Engineer: The starting design is an 87-residue minibinder: QVHFREISEEEFQRYLELLYRAARKGEEAVKEGVREVVEDLKDYFTPDQLEAFILNILTKIRKRFEAQGIDTDIVSRAEDFVSEILQ

Its target is a sugar metabolism cluster protein from Halobacteria, possibly one domain of it: MGSTVIYEDEDTFDDGSRYEMIATGVPKSDDYPEGVKYRFQYMAEDGRTLLRFDNFPDHPNVDRHHYHTPDGVYDDIEYTGLKAHIQEFHTEMDDRRKR

Folding the sequences together gives this model.
């Protein structure tokens, strides 16, 4: 099965928190019907996940596109395209940083 | 129907340098560069994948411009243009 990195970005903020974002192109399948596999994660300095968007198939009780917070896993998120999803992650991360 | 293929690091760097040089020249040059990348890759990627791939390149150009003190407005305009032609 072929795959290629489509998008990757990372940065570390002054407080030591950071984000790591990667999206790969994959053949369309039941697991990846849009042909993309992604994981966007914002982490505290100590490595604790503060926000993660991913579409990994290992959470049977939530929709394919879902997000993680320290409080749990949620699927009230909609995938409308990879650029839009990248922008939404940045918006949600920025909002959490301003709290 | 697209025929998926991998992009080598060398190939990625060629597209990055193409668009970087075009962005240094001006808006029309960067738009032409974006069209060239789209034409090269449209048979291998969906529009969604290709939009994000070019966004990846433009993000790296933005970081280079920021490090060099160059105004990044042209990069933002290129990002909008990519969405326009691939939507």
């Amino acid at each position: 099965m072929g795959s290629t990195v489509i998008y990757e970005d990372e940065d570390t903020f002054d407080d030591g928190s950071r984000y790591e974002m990667i999206a790969t192109g994959v053949p369309k399948s039941d697991d990846y019907p849009e042909g993309v596999k992604y994981r966007f994660q914002y982490m505290a300095e100590d490595g604790r996940t503060l926000l993660r968007f991913d579409n990994f198939p290992d959470h049977p009780n939530v929709d394919r596109h879902h997000y993680h917070t320290p409080d749990g896993v949620y699927d009230d998120i909609e995938y409308t395209g990879l650029k839009a999803h990248i922008q939404e992650f940045h918006t949600e991360m920025d909002d959490r940083r301003k709290r | 129907q697209v025929h998926f293929r991998e992009i080598s690091e060398e190939e990625f760097q060629r597209y990055l340098e193409l668009l970087y040089r075009a962005a240094r020249k001006g808006e029309e040059a960067v738009k032409e560069g974006v069209r060239e990348v789209v034409e090269d890759l449209k048979d291998y990627f969906t529009p969604d994948q290709l939009e994000a791939f070019i966004l990846n390149i433009l993000t790296k150009i933005r970081k280079r411009f920021e490090a060099q003190g160059i105004d990044t407005d042209i990069v933002s305009r290129a990002e909008d243009f990519v969405s326009e032609i691939l939507q």

How does the binder sit?

Analyst: Every structure here, and every gain, loss or tie, is a computed estimate rather than a measurement. Binder helix 3 forms most of the interface. Its D48, E51, A52 and L55 meet the target around L82 and K83, while Q49, F53, N56, K60 and K63 follow the target strand from I6 to E10. In the binder's loops, F4 lies against the target's N-terminus and F45 against target T4. Binder S83, in helix 4, hydrogen-bonds to target K83.

Engineer: What happens with K63T, in binder helix 3?

Analyst: Predicted binding is greatly reduced. K63 forms a salt bridge with target D9 and a hydrogen bond to the backbone of target E10. With threonine, the binder has no reliable placement, probably because this short, neutral side chain cannot replace those links.

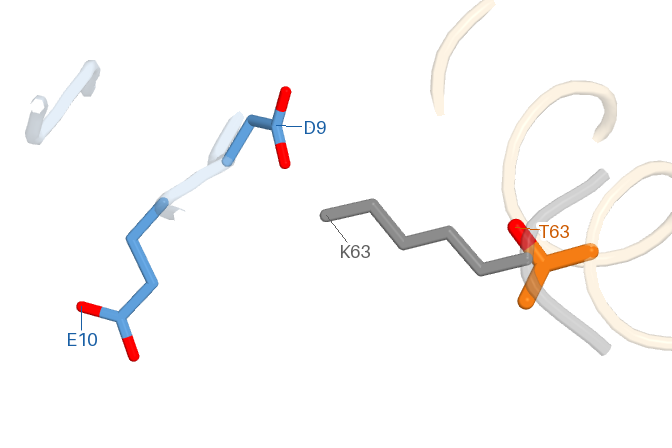
Binder swap K63T beside target D9 and E10, with the old side chain gray, the new one orange and target residues blue. The close-ups each come from a single predicted structure, whose polar contacts are dashed; the text follows the consensus of the predictions, so the two can differ.

Engineer: And N56D, in the same helix?

Analyst: It ranks lower than the start. N56 rests on target I6 and Y7 and hydrogen-bonds to the backbone of I6 and E8. The aspartate variant's position is uncertain. Aspartate lacks the amide's hydrogen-bond donor and adds negative charge near an acidic strand, and either could hurt.

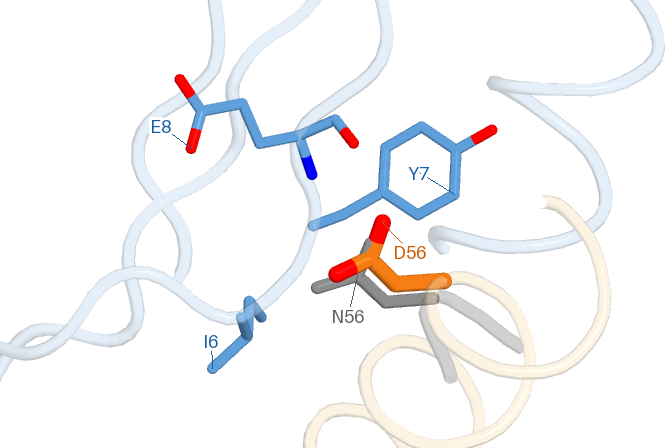
Binder swap N56D with target I6, Y7 and E8.

Engineer: What about F45L, in the loop before helix 3?

Analyst: Predicted binding is improved, making this the best design so far. Phenylalanine lies against target T4, whereas leucine meets target I6. A flexible aliphatic side chain may fit that hydrophobic spot better than a ring.

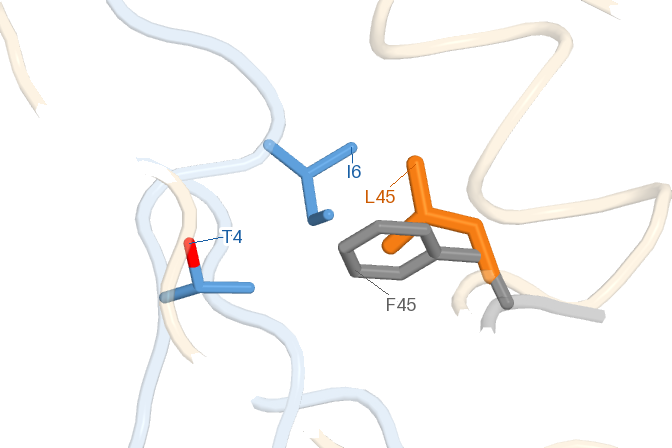
Binder swap F45L with target T4 and I6.

Engineer: With L45 carried forward, what does D48K in helix 3 do?

Analyst: The predicted effect is strongly negative. D48 tucks against target G81 and L82, hydrogen-bonding to Y79 and the L82 backbone. Lysine leaves no dependable model of the complex. Aspartate suits the exposed backbone amides where a target helix begins, and a long, positive side chain probably does not.

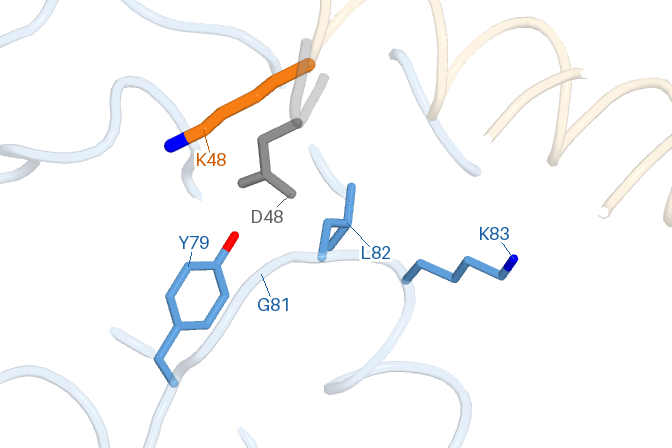
Binder swap D48K with target Y79, G81, L82 and K83.

Engineer: How does D80L, in helix 4, fare?

Analyst: It ranks about level with the best design so far and is not kept. Neither residue holds a steady target contact. Elsewhere, binder F4 reaches target V26 and binder E51 gains a salt bridge to target K83, while binder L55 loses touch with that lysine.

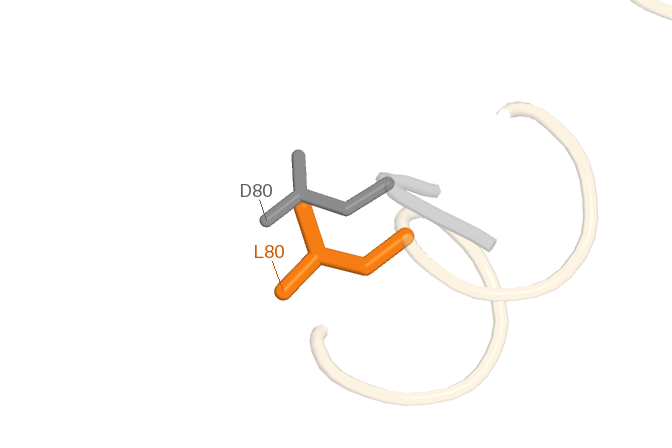
Binder swap D80L, with no target residue near enough to draw.

Engineer: Back in the loop, what about L45H?

Analyst: By the model, that design is far less likely to bind. Leucine's contact with target I6 gives way to a complex with no trustworthy arrangement. Histidine's polar ring is probably a poor partner for isoleucine.

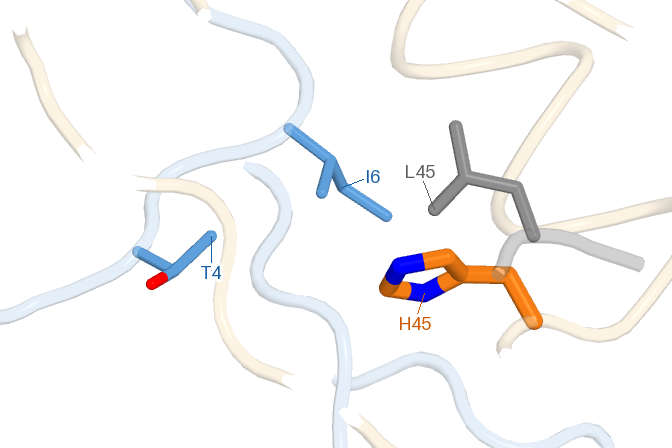
Binder swap L45H with target T4 and I6.

Engineer: The next step is R5N, in the binder's N-terminal loop.

Analyst: Predicted binding is essentially unchanged, so R5 stays. Arginine only grazes target T4, while N5 makes a backbone hydrogen bond to it and binder F4 picks up target V26. The added contacts bring no evident benefit.

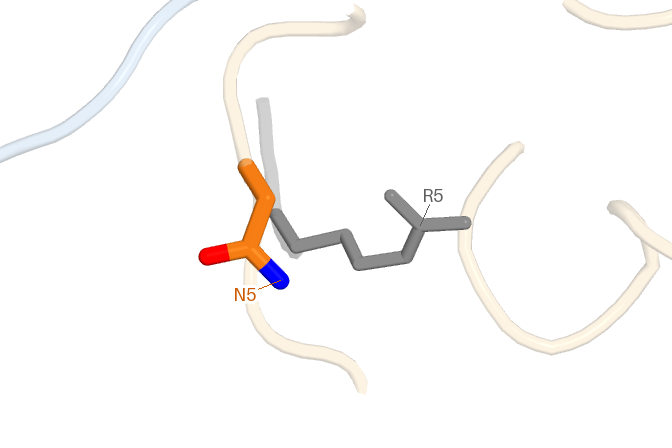
Binder swap R5N, with no target residue within drawing range.

Engineer: What does K63H give?

Analyst: Much lower predicted affinity. Histidine merely brushes target D9, losing the salt bridge and the bond to target E10's backbone. Being shorter and mostly neutral, it seems a poor substitute, even though binder N56 gains contact with target I6.

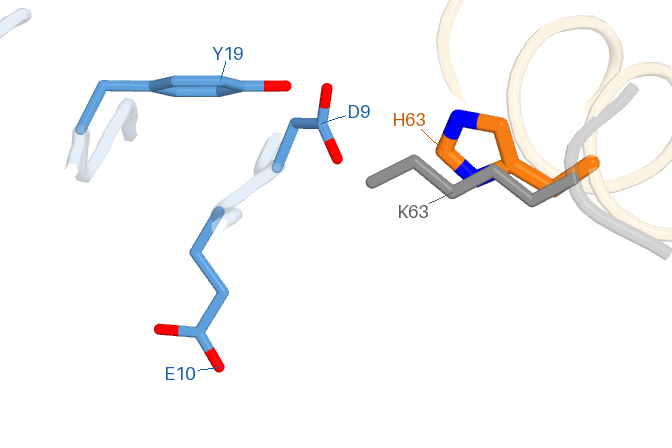
Binder swap K63H with target D9, E10 and Y19.

Engineer: And E6S, in the N-terminal loop?

Analyst: It ranks lower. E6 only skims target G2, S3 and T4. Serine hydrogen-bonds to the S3 backbone, and binder N56 gains a bond to target I6's backbone, so the contacts do not explain the drop.

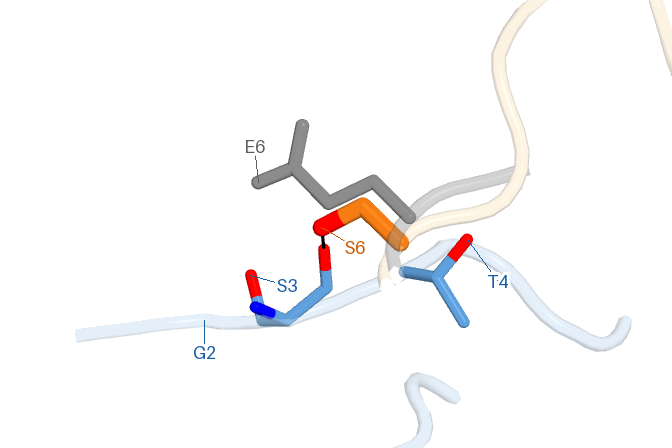
Binder swap E6S with target G2, S3 and T4.

Engineer: How about K63F?

Analyst: Predicted binding is sharply reduced. The binder cannot be placed with confidence. Phenylalanine has neither charge nor a side-chain donor, so it presumably cannot stand in for lysine at target D9 and E10.

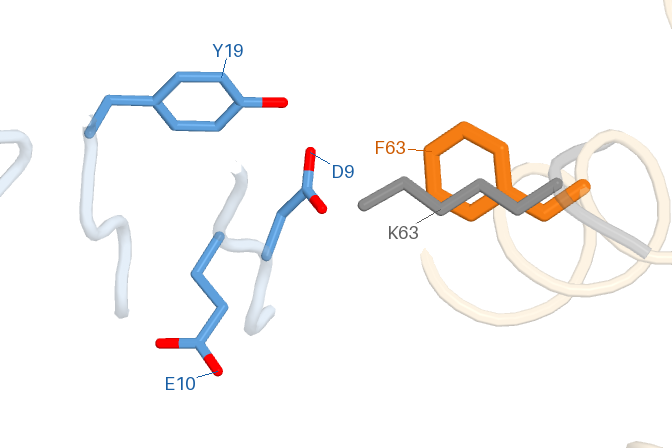
Binder swap K63F with target D9, E10 and Y19.

Engineer: What comes of F53Y, in helix 3?

Analyst: It ranks higher and joins F45L in the best design so far. Both rings rest on target I6. Binder E6 gains contact with target G2, and binder Q49 loses its contact with I6. No hydrogen bond to the target appears for the new hydroxyl, so the reason for the gain is unclear.

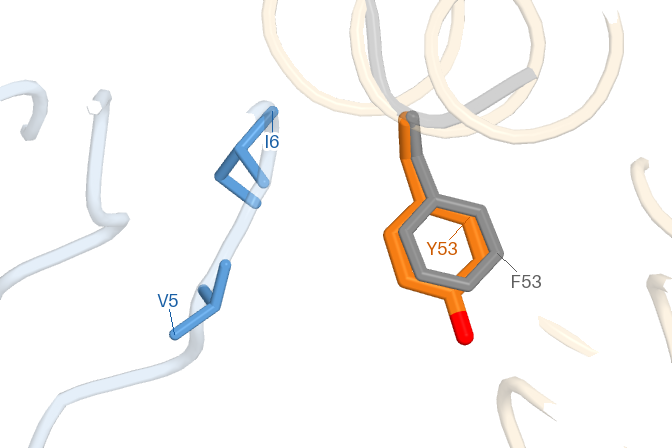
Binder swap F53Y with target V5 and I6.

Engineer: On F45L/F53Y, what does E51D in helix 3 do?

Analyst: Predicted affinity is higher, and the swap is kept. Glutamate lies against target K83; aspartate retains that contact and adds a salt bridge. The shorter side chain may position its charge better, apparently outweighing binder N56's lost hydrogen bond to target E8's backbone.

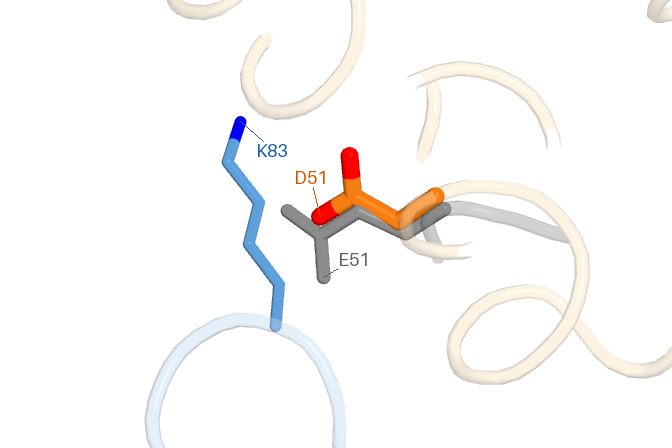
Binder swap E51D with target K83.

Engineer: And A52D, next door?

Analyst: That ranks far lower. Alanine sits against target L82, and with aspartate no convincing bound arrangement emerges. The likely cost is forcing a larger, charged group into a snug hydrophobic space.

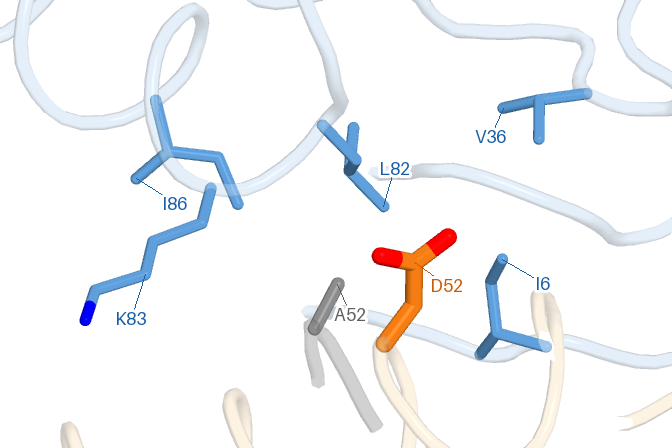
Binder swap A52D with target I6, V36, L82, K83 and I86.

Engineer: What about E6N?

Analyst: The predicted effect is neutral, and E6 stays. Glutamate hardly reaches target S3 and T4, whereas asparagine contacts target G2 and hydrogen-bonds to the S3 backbone. Binder R5 also gains a backbone bond to target T4. As with serine, bonding to S3 brings no advantage.

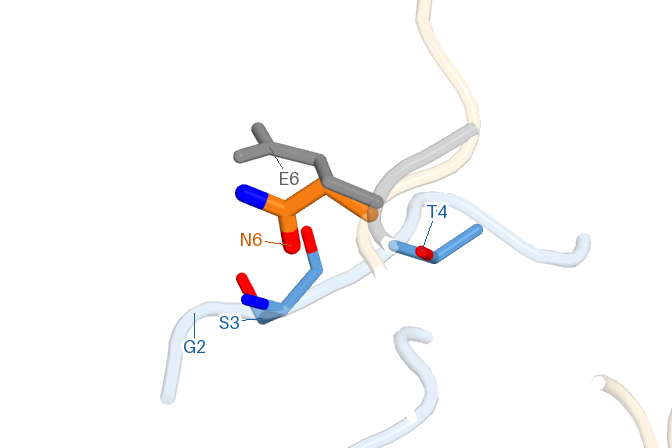
Binder swap E6N with target G2, S3 and T4.

Engineer: How does L45V compare?

Analyst: It is much less likely to bind, by the model. In the best design so far, L45 only lightly touches target I6, and valine packs against it, so that contact does not explain the loss. Elsewhere, binder I7 loses its packing and backbone bond with target T4, binder F4 shifts from target G2 to T4 and G25, and binder Q49 regains target I6. The shorter, beta-branched valine may disturb how the N-terminal loop sits.

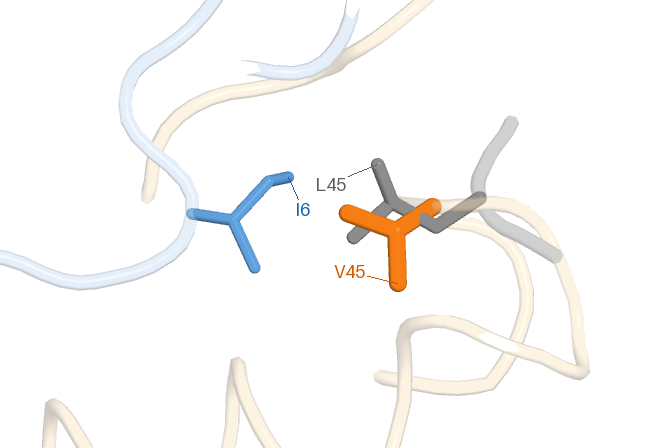
Binder swap L45V with target I6.

Engineer: What happens with K63Y?

Analyst: Predicted binding is about the same, and K63 is retained. Tyrosine gives up the salt bridge and the bond to target E10, but lies against target D9 and hydrogen-bonds to it and to target Y19. Binder R5 adds a backbone bond to target T4. The contrast with phenylalanine suggests that the hydroxyl compensates, although that swap is made on an earlier design.

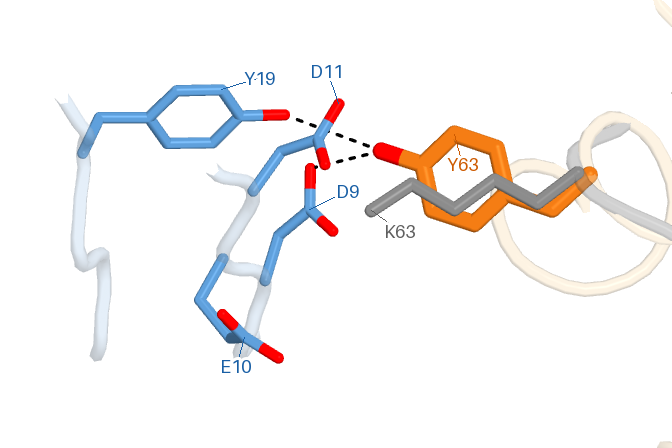
Binder swap K63Y with target D9, E10, D11 and Y19.

Engineer: And S83D, in binder helix 4?

Analyst: Predicted affinity holds roughly steady, so the swap is not kept. Serine's hydrogen bond to target K83 becomes a salt bridge, but binder E79 loses its backbone bond to that lysine. Binder F4 adds target V26 and P27, and binder R5 a backbone bond to target T4. The gains and the loss may cancel.

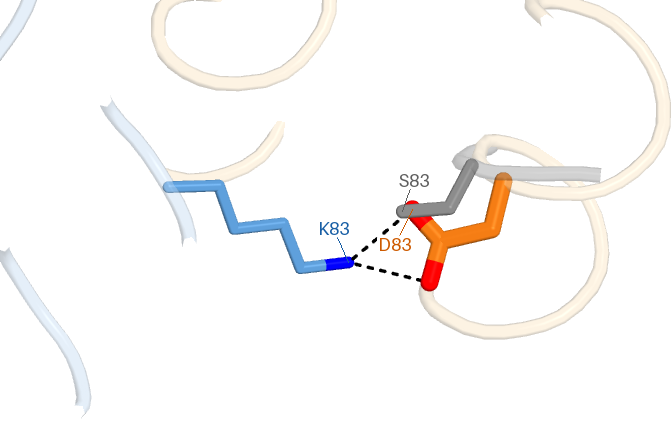
Binder swap S83D with target K83.

Engineer: Which design is best overall?

Analyst: F45L/E51D/F53Y, which ranks far higher than the start and has a confidently predicted interface: QVHFREISEEEFQRYLELLYRAARKGEEAVKEGVREVVEDLKDYLTPDQLDAYILNILTKIRKRFEAQGIDTDIVSRAEDFVSEILQ

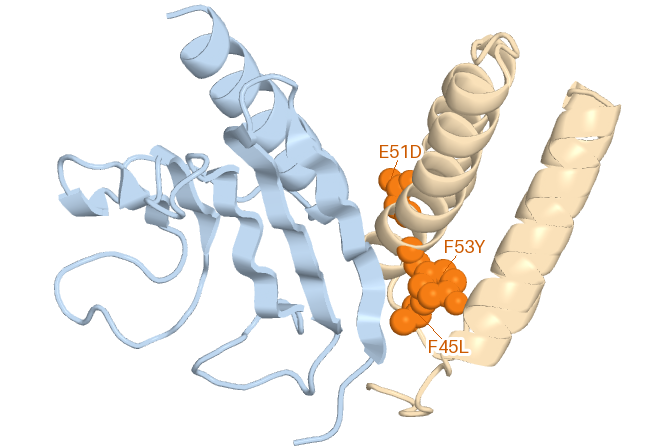
The whole final complex, with the target pale blue, the binder pale orange and the F45L/E51D/F53Y side chains as orange spheres.

Engineer: So what does this target want from a binder?

Analyst: The predictions favor a helix with a hydrophobic middle and polar anchors at either end. At one end, they favor aspartate at binder 48, for target Y79 and the L82 backbone, and at binder 51, for target K83. At the other, binder 63 seems to need a long hydrogen-bond donor that reaches target D9: lysine or tyrosine, rather than threonine, histidine or phenylalanine.

Between them, they favor a small alanine at binder 52 against target L82, tyrosine at 53 on target I6, and asparagine at 56 for the strand's backbone. In the loop, binder 45 does best as leucine, ahead of phenylalanine and far ahead of valine or histidine. Binder F4, I7, Q49, L55, K60 and E79 also make contact, but no swap tests them.

The predictions argue against reversing the charge at binder 48, putting an acid at 52 or 56, or using serine at 6. Extra contacts at the rim, as at binder 5 and 6, do not by themselves improve predicted binding.